Client: The target is an inhibitor I9 domain-containing protein from an unclassified Peniophora.

Target sequence: MTQKYIVVFNKTTSAEDIEKEIAAVEAAGGEVYQKYTTSLKGFAATIPDSHLQELKNLQGDGGKIQHIEADGEVHTQ

Starting minibinder: QRERLARLSAEEAIELRRREFESWVEESLAELRELMEKAKTNPQMAASVRTLWRLFQKLYIIYQKEVEEEIEELEAMQQ

Modelled complex:
Amino acid sequence: MTQKYIVVFNKTTSAEDIEKEIAAVEAAGGEVYQKYTTSLKGFAATIPDSHLQELKNLQGDGGKIQHIEADGEVHTQ
Amino acid sequence: QRERLARLSAEEAIELRRREFESWVEESLAELRELMEKAKTNPQMAASVRTLWRLFQKLYIIYQKEVEEEIEELEAMQQ
């Protein structure tokens, strides 16, 4: 199952690292549909549930990802 | 002498952290403004811009608090 997310990286994350994560999302079967390339460094994408856990592992102290937010309504039915 | 050098170092660290936060805010708002203009002609993009705006508000509070705490620690070191 895939859902829409916005992923924001730490201010110090390089553009190369961000493109690497974009490629990983697409390789996992997701689709990046927006890129944010200035100070709000990140992307909006459909992300498979299996890959979302890998992105969450990059969150936290010392990780490259600052925040992951669902982009849209969660389907409850 | 040593006390003066330590105080100057803390003052430099405080100024750097303040400048970094201010730059991040200014650049983030500029990017959001550009995205809001694009969203006027693209409804799918409008939803994502609203989500990104919400993220910015959360990050602003988090980063502002981190900067304030670091400044307080640096000022306490000057005691």

Consultant: Every structure and effect here comes from computed predictions, not measurements.

Client: What is the impact of the binder swap Ile62His?

Consultant: Predicted binding is essentially unaffected. Ile62, in helix 3, only grazes target Gln66, whereas histidine hydrogen-bonds to it. That brings no clear benefit, so the starting sequence remains the working design.

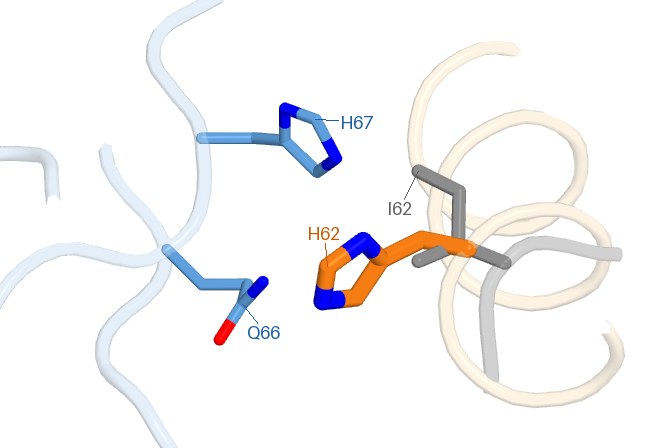
Ile62His near target Gln66 and His67, with the old side chain gray, the new one orange and target residues blue. Only one of the repeated predictions is pictured each time, with dashes for its possible hydrogen bonds; only those that persist from model to model count as bonds in the text.

Client: With Glu31Gln, does the binder become less sticky?

Consultant: No, it is predicted to become stickier. In helix 2, Glu31 hydrogen-bonds to target Thr38 and the backbone of Thr37 and Leu40. Glutamine trades the Thr37 bond for one to the Ser39 backbone and packs against Leu40, as binder Phe56 now does too. A neutral amide, able to donate and accept hydrogen bonds, may suit this loop better. This becomes the working design.

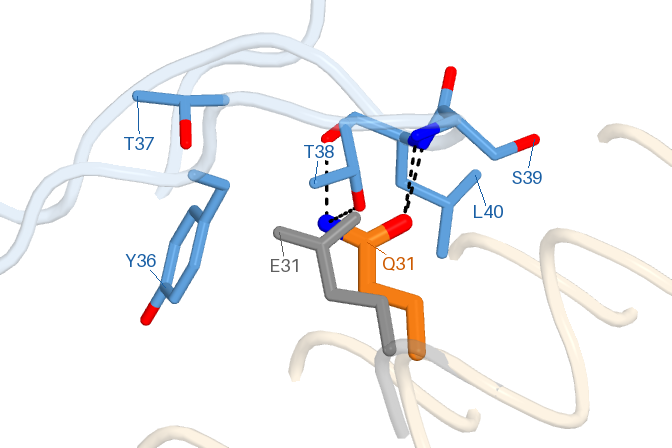
Glu31Gln beside target residues Tyr36 through Leu40.

Client: Verdict on Leu35Lys, Gln44Glu, Arg54Tyr and Phe56Leu together?

Consultant: Very detrimental, by prediction. Lys35 still rests on target Tyr36, but position 44 loses its faint touch on Tyr33, position 54 its salt bridge to Glu69, and position 56 its packing on Leu40. The last two losses are plausible causes, though neither is isolated.

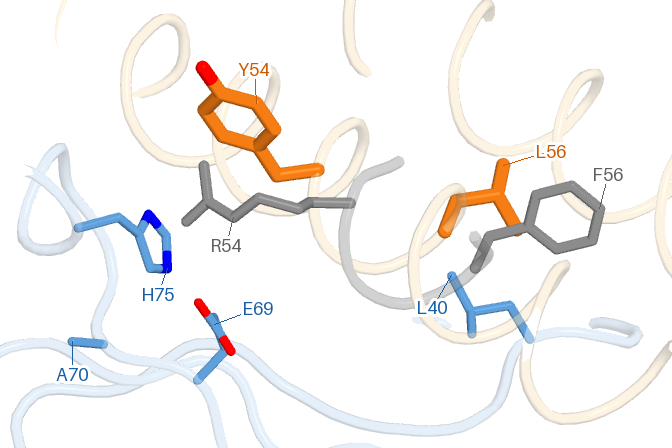
Arg54Tyr and Phe56Leu with target Leu40, Glu69, Ala70 and His75.

Client: Does Trp24Phe cost us anything?

Consultant: No, modelled binding holds. The smaller ring in helix 2 lets go of target Lys11 but stays against Leu40, which apparently suffices. With no clear gain, the working design keeps tryptophan.

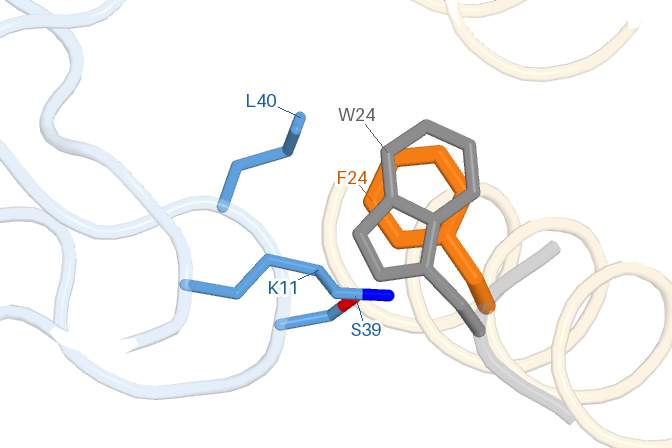
Trp24Phe with target Lys11, Ser39 and Leu40.

Client: If the binder carried Ser48Lys, Phe56Ile and Leu59Ile, would binding get stronger?

Consultant: No, it is expected to weaken greatly, and the binder shifts on the target. Lys48 loses serine's hydrogen bond to target Asp71, despite its opposite charge. Ile56 hardly reaches Leu40, and position 59 moves from Gln66 to Val8 and His67. The blame cannot be divided among them.

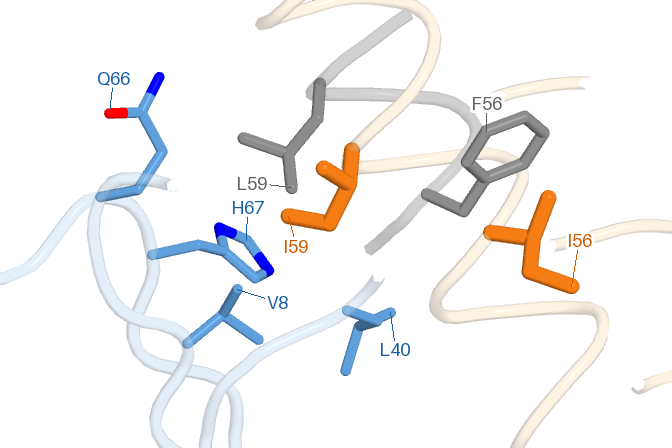
Leu59Ile and Phe56Ile with target Val8, Leu40, Gln66 and His67.

Client: How does Leu52Glu affect binding strength?

Consultant: Predicted strength falls sharply, and no reliable binding arrangement emerges. Leu52, in helix 3, nestles against target Ile6, Tyr36 and Leu40. Burying a charge among those largely nonpolar side chains would probably cost it water with little compensation.

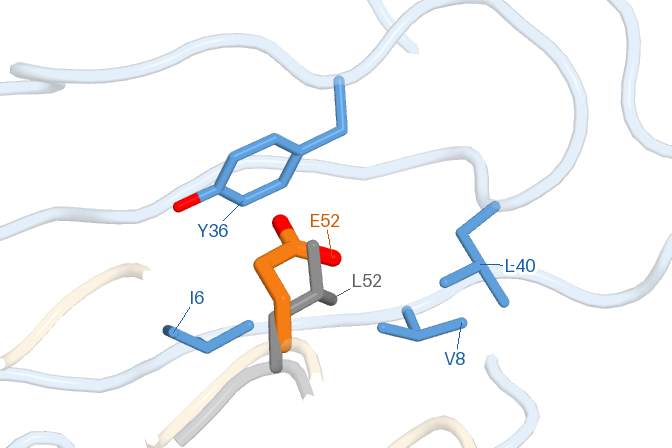
Leu52Glu laid onto the earlier design's pose, with target Ile6, Val8, Tyr36 and Leu40.

Client: Is a candidate with Ser28His, Leu32Trp and Lys58Arg less sticky?

Consultant: Yes, far less in the prediction, with its placement uncertain. Ser28 and Leu32 both lie against target Leu40, and Ser28 bonds to Ser39, so larger rings may crowd that loop. Lys58 pairs with target Glu69 and touches His67; arginine retains the charge, but its own effect is unknown.

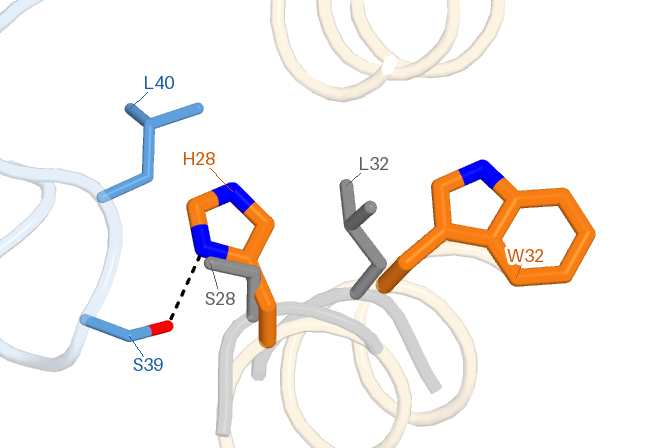
Ser28His and Leu32Trp with target Ser39 and Leu40.

Client: Your verdict on Ala47Gly, Leu52Met and Leu55Asn?

Consultant: Strongly detrimental as modelled, with no trustworthy pose. Ala47 only skims target Asp71, but the leucines cover the nonpolar patch around Ile6, with Leu55 also reaching Val8, His67 and Glu69. Polar asparagine seems a poor match there, although flexible methionine or helix-loosening glycine could contribute.

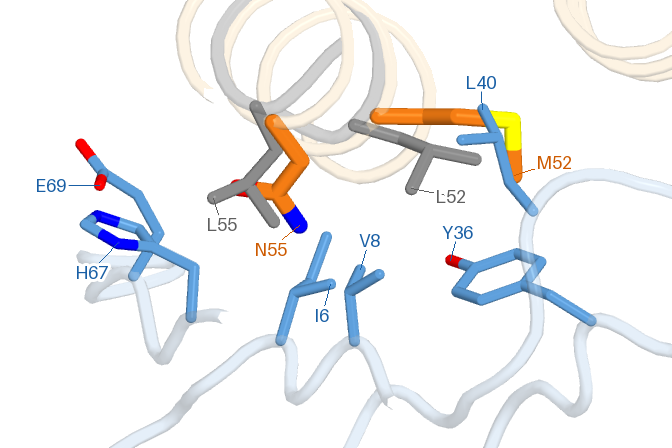
Leu55Asn and Leu52Met laid onto the earlier design's pose, with target Ile6, Val8, Tyr36, Leu40, His67 and Glu69.

Client: Do Trp24Phe, Gln44Arg and Leu55Ile cost us any binding?

Consultant: No, they bring a predicted gain, and all three enter the working design. Phe24 again keeps target Leu40 and releases Lys11. Ile55 meets the same target residues as leucine, while position 44 goes from grazing Tyr33 to sitting near the like-charged Lys4. Trp24Phe alone was neutral, which points to the other swaps or the combination, but the contacts do not explain the gain.

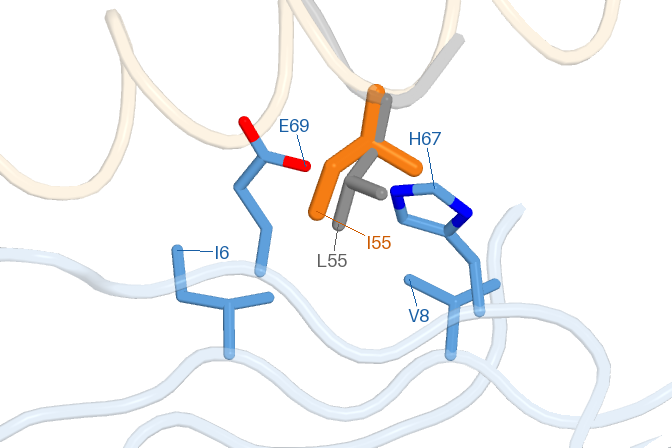
Leu55Ile with target Ile6, Val8, His67 and Glu69.

Client: Would Ser23Ala make binding stronger?

Consultant: No, it is expected to stay about the same. Neither residue at this helix 2 position holds a contact with the target. Serine stays.

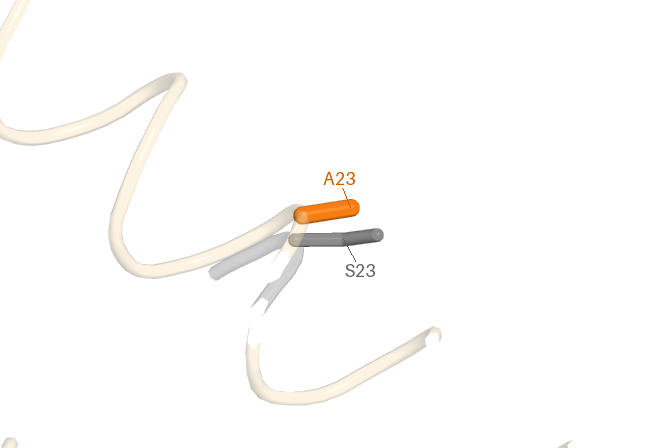
Ser23Ala, with no target residue close enough to draw.

Client: What is the impact of Phe24Tyr, Ser48Asn, Ile55His and Leu59Tyr?

Consultant: Computed binding drops steeply, and the binder has no dependable placement. The original residues engage target Leu40, Asp71, the Ile6 and Val8 patch, and Gln66, respectively. A polar ring at 55 is one suspect, but every swap adds bulk at a contact.

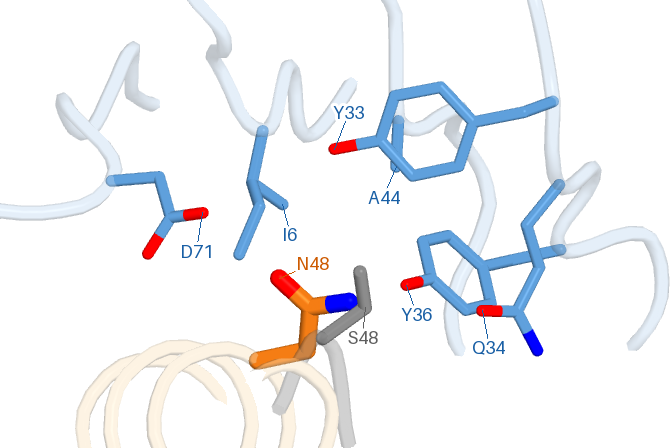
Ser48Asn with target Ile6, Tyr33, Gln34, Tyr36, Ala44 and Asp71.

Client: Does Ile55Gln alone make it less sticky?

Consultant: Yes, much less, according to the prediction. Glutamine still meets target Ile6, Val8 and Glu69, and even bonds to the Ile6 backbone, but loses His67. That hydrogen bond seemingly cannot repay burying a polar group where leucine or isoleucine fits.

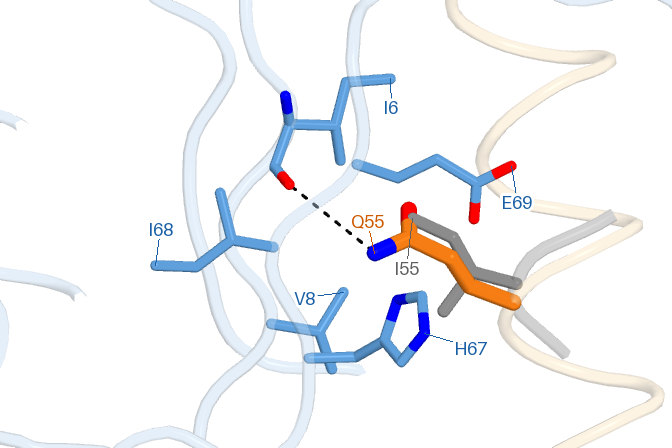
Ile55Gln with target Ile6, Val8, His67, Ile68 and Glu69.

Client: Verdict on Glu27Tyr, Arg44Asp, Ala47Lys and Ser48Ile?

Consultant: Heavily detrimental in the model, which finds no convincing pose. Glu27 and Ala47 only brush target Ser39 and Asp71, and Arg44 sits near Lys4. Isoleucine lacks the hydroxyl with which Ser48 bonds to Asp71, a possible cause that cannot be separated from the rest.

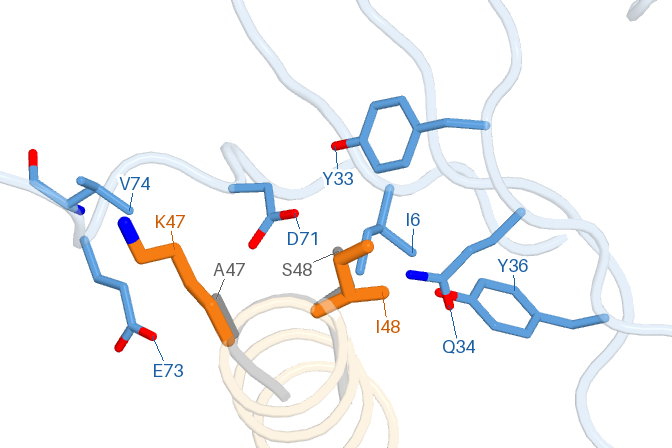
Ser48Ile and Ala47Lys laid onto the earlier design's pose, with target Ile6, Tyr33, Gln34, Tyr36, Asp71, Glu73 and Val74.

Client: Does Ser48Tyr cost us anything?

Consultant: Yes, a great deal of predicted binding. Tyrosine spreads over target Ile6, Gln34, Tyr36, Ala44 and Asp71, but hydrogen-bonds to Tyr36 instead of Asp71. Binder Leu35 also loses Tyr36, and Gln31 its bond to the Ser39 backbone. The ring probably disturbs neighbouring contacts more than its own are worth.

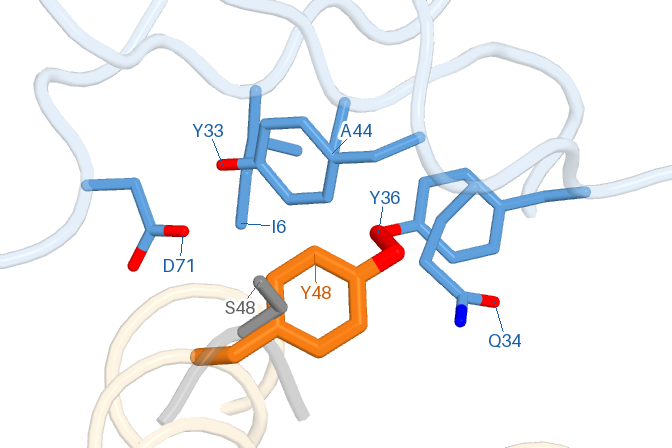
Ser48Tyr with target Ile6, Tyr33, Gln34, Tyr36, Ala44 and Asp71.

Client: With Glu27Gly, Glu34Ala, Ser48Thr and Val49Thr, would binding get stronger?

Consultant: Yes, it is predicted to, and this candidate becomes the working design. Thr48 keeps the bond to target Asp71 and adds packing there and on Ile6 and Gln34. Binder Phe24 also gains target Lys11 and Ser39. Position 27 still only brushes Ser39, and 34 and 49 make no lasting contact. Threonine's extra methyl at 48 is an appealing explanation, but no candidate isolates it.

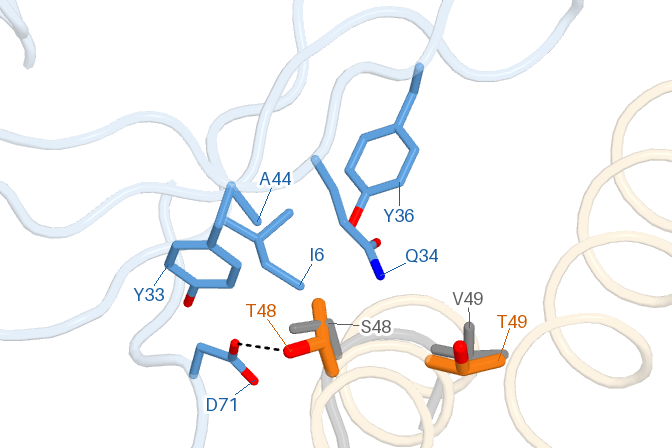
Ser48Thr and Val49Thr with target Ile6, Tyr33, Gln34, Tyr36, Ala44 and Asp71.

Client: What do Gln31Met, Leu35Val, Arg44Glu and Ile62Gly do to binding strength?

Consultant: It decreases greatly in the prediction, leaving the pose in doubt. Methionine cannot reproduce Gln31's hydrogen bonds to the target loop, and valine has less reach toward Tyr36. Arg44's packing on target Tyr33, present in the working design, is also at risk, while Gly62 may loosen helix 3. Any could contribute.

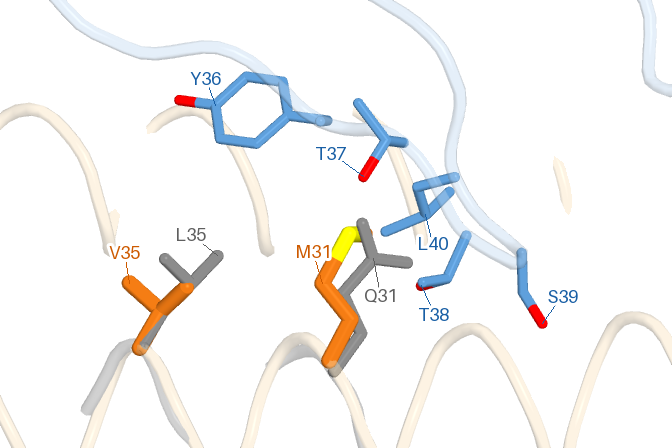
Gln31Met and Leu35Val laid onto the earlier design's pose, with target residues Tyr36 through Leu40.

Client: Do Phe24Leu, Leu35Val, Phe56Tyr and Lys58Arg make it less sticky?

Consultant: Yes, it is modelled as far less sticky. Positions 24 and 56 both lose target Leu40, as do binder Ser28 and Leu32. Val35 scarcely reaches Tyr36, and Arg58 rests on His67 without lysine's salt bridge to Glu69. Uncovering Leu40 likely matters, though no single swap can be blamed.

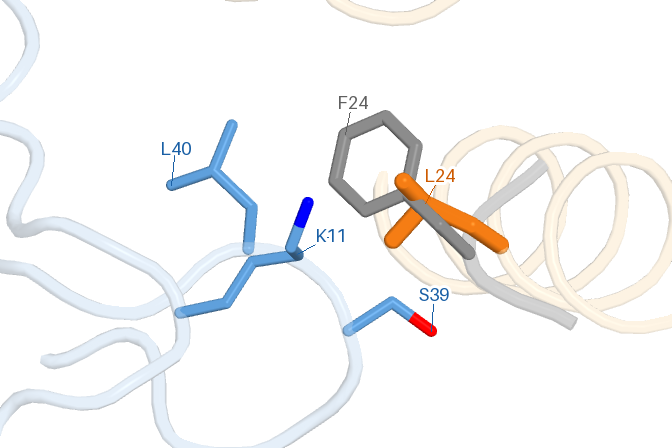
Phe24Leu with target Lys11, Ser39 and Leu40.

Client: Verdict on Gly27Gln, Gln31Asp and Phe56Met?

Consultant: Predicted to be detrimental. Locally little looks amiss: Gln27 bonds to target Ser39, Asp31 keeps glutamine's partners, and Met56 touches Val8 as well as Leu40. However, binder Phe24 leaves Ser39 and Leu40, and Arg54 loses target Glu69. Those losses, or the return of a negative charge at 31, may explain it.

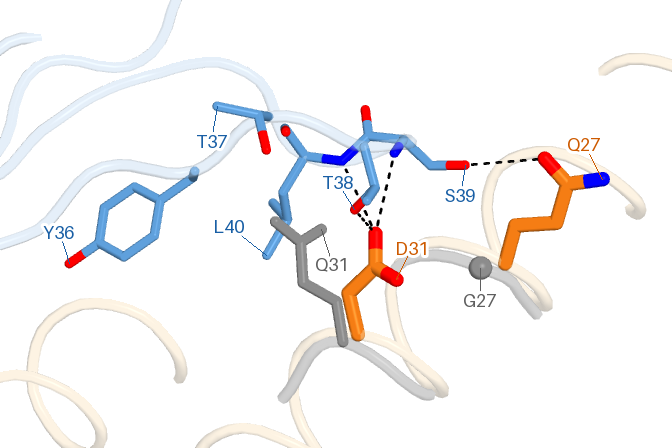
Gln31Asp and Gly27Gln with target residues Tyr36 through Leu40.

Client: Which design comes out best?

Consultant: The one carrying Trp24Phe, Glu27Gly, Glu31Gln, Glu34Ala, Gln44Arg, Ser48Thr, Val49Thr and Leu55Ile. It is predicted to bind far better than the start, with a confidently modelled interface.

Final sequence: QRERLARLSAEEAIELRRREFESFVEGSLAQLRALMEKAKTNPRMAATTRTLWRIFQKLYIIYQKEVEEEIEELEAMQQ

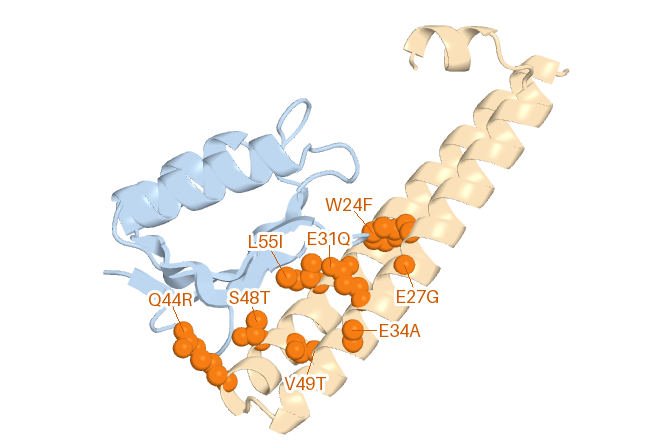
The final complex, with the target pale blue, the binder pale orange and side chains that differ from the start as orange spheres.

Client: What does this target want from a binder?

Consultant: The predictions favor a nonpolar centre, with binder Leu52 and Ile55 covering target Ile6, Val8, Tyr36 and Leu40. Around it, they favor a small hydroxyl-bearing residue at 48, joining Thr51 in bonding to target Asp71, and neutral glutamine at 31 for the loop from Thr38 to Leu40.

With less certainty, since the evidence is mostly from combined swaps, they favor aromatic residues at 24 and 56, specifically phenylalanine at 56, with Ser28 and Leu32 completing the cover on target Leu40. The same goes for Leu35 against target Tyr36, and Arg54 and Lys58 pairing with target Glu69.

They disfavor charge at 52, polar side chains at 55, bulk at 48 and probably acids at 31. An added contact is a poor bargain when it disturbs these.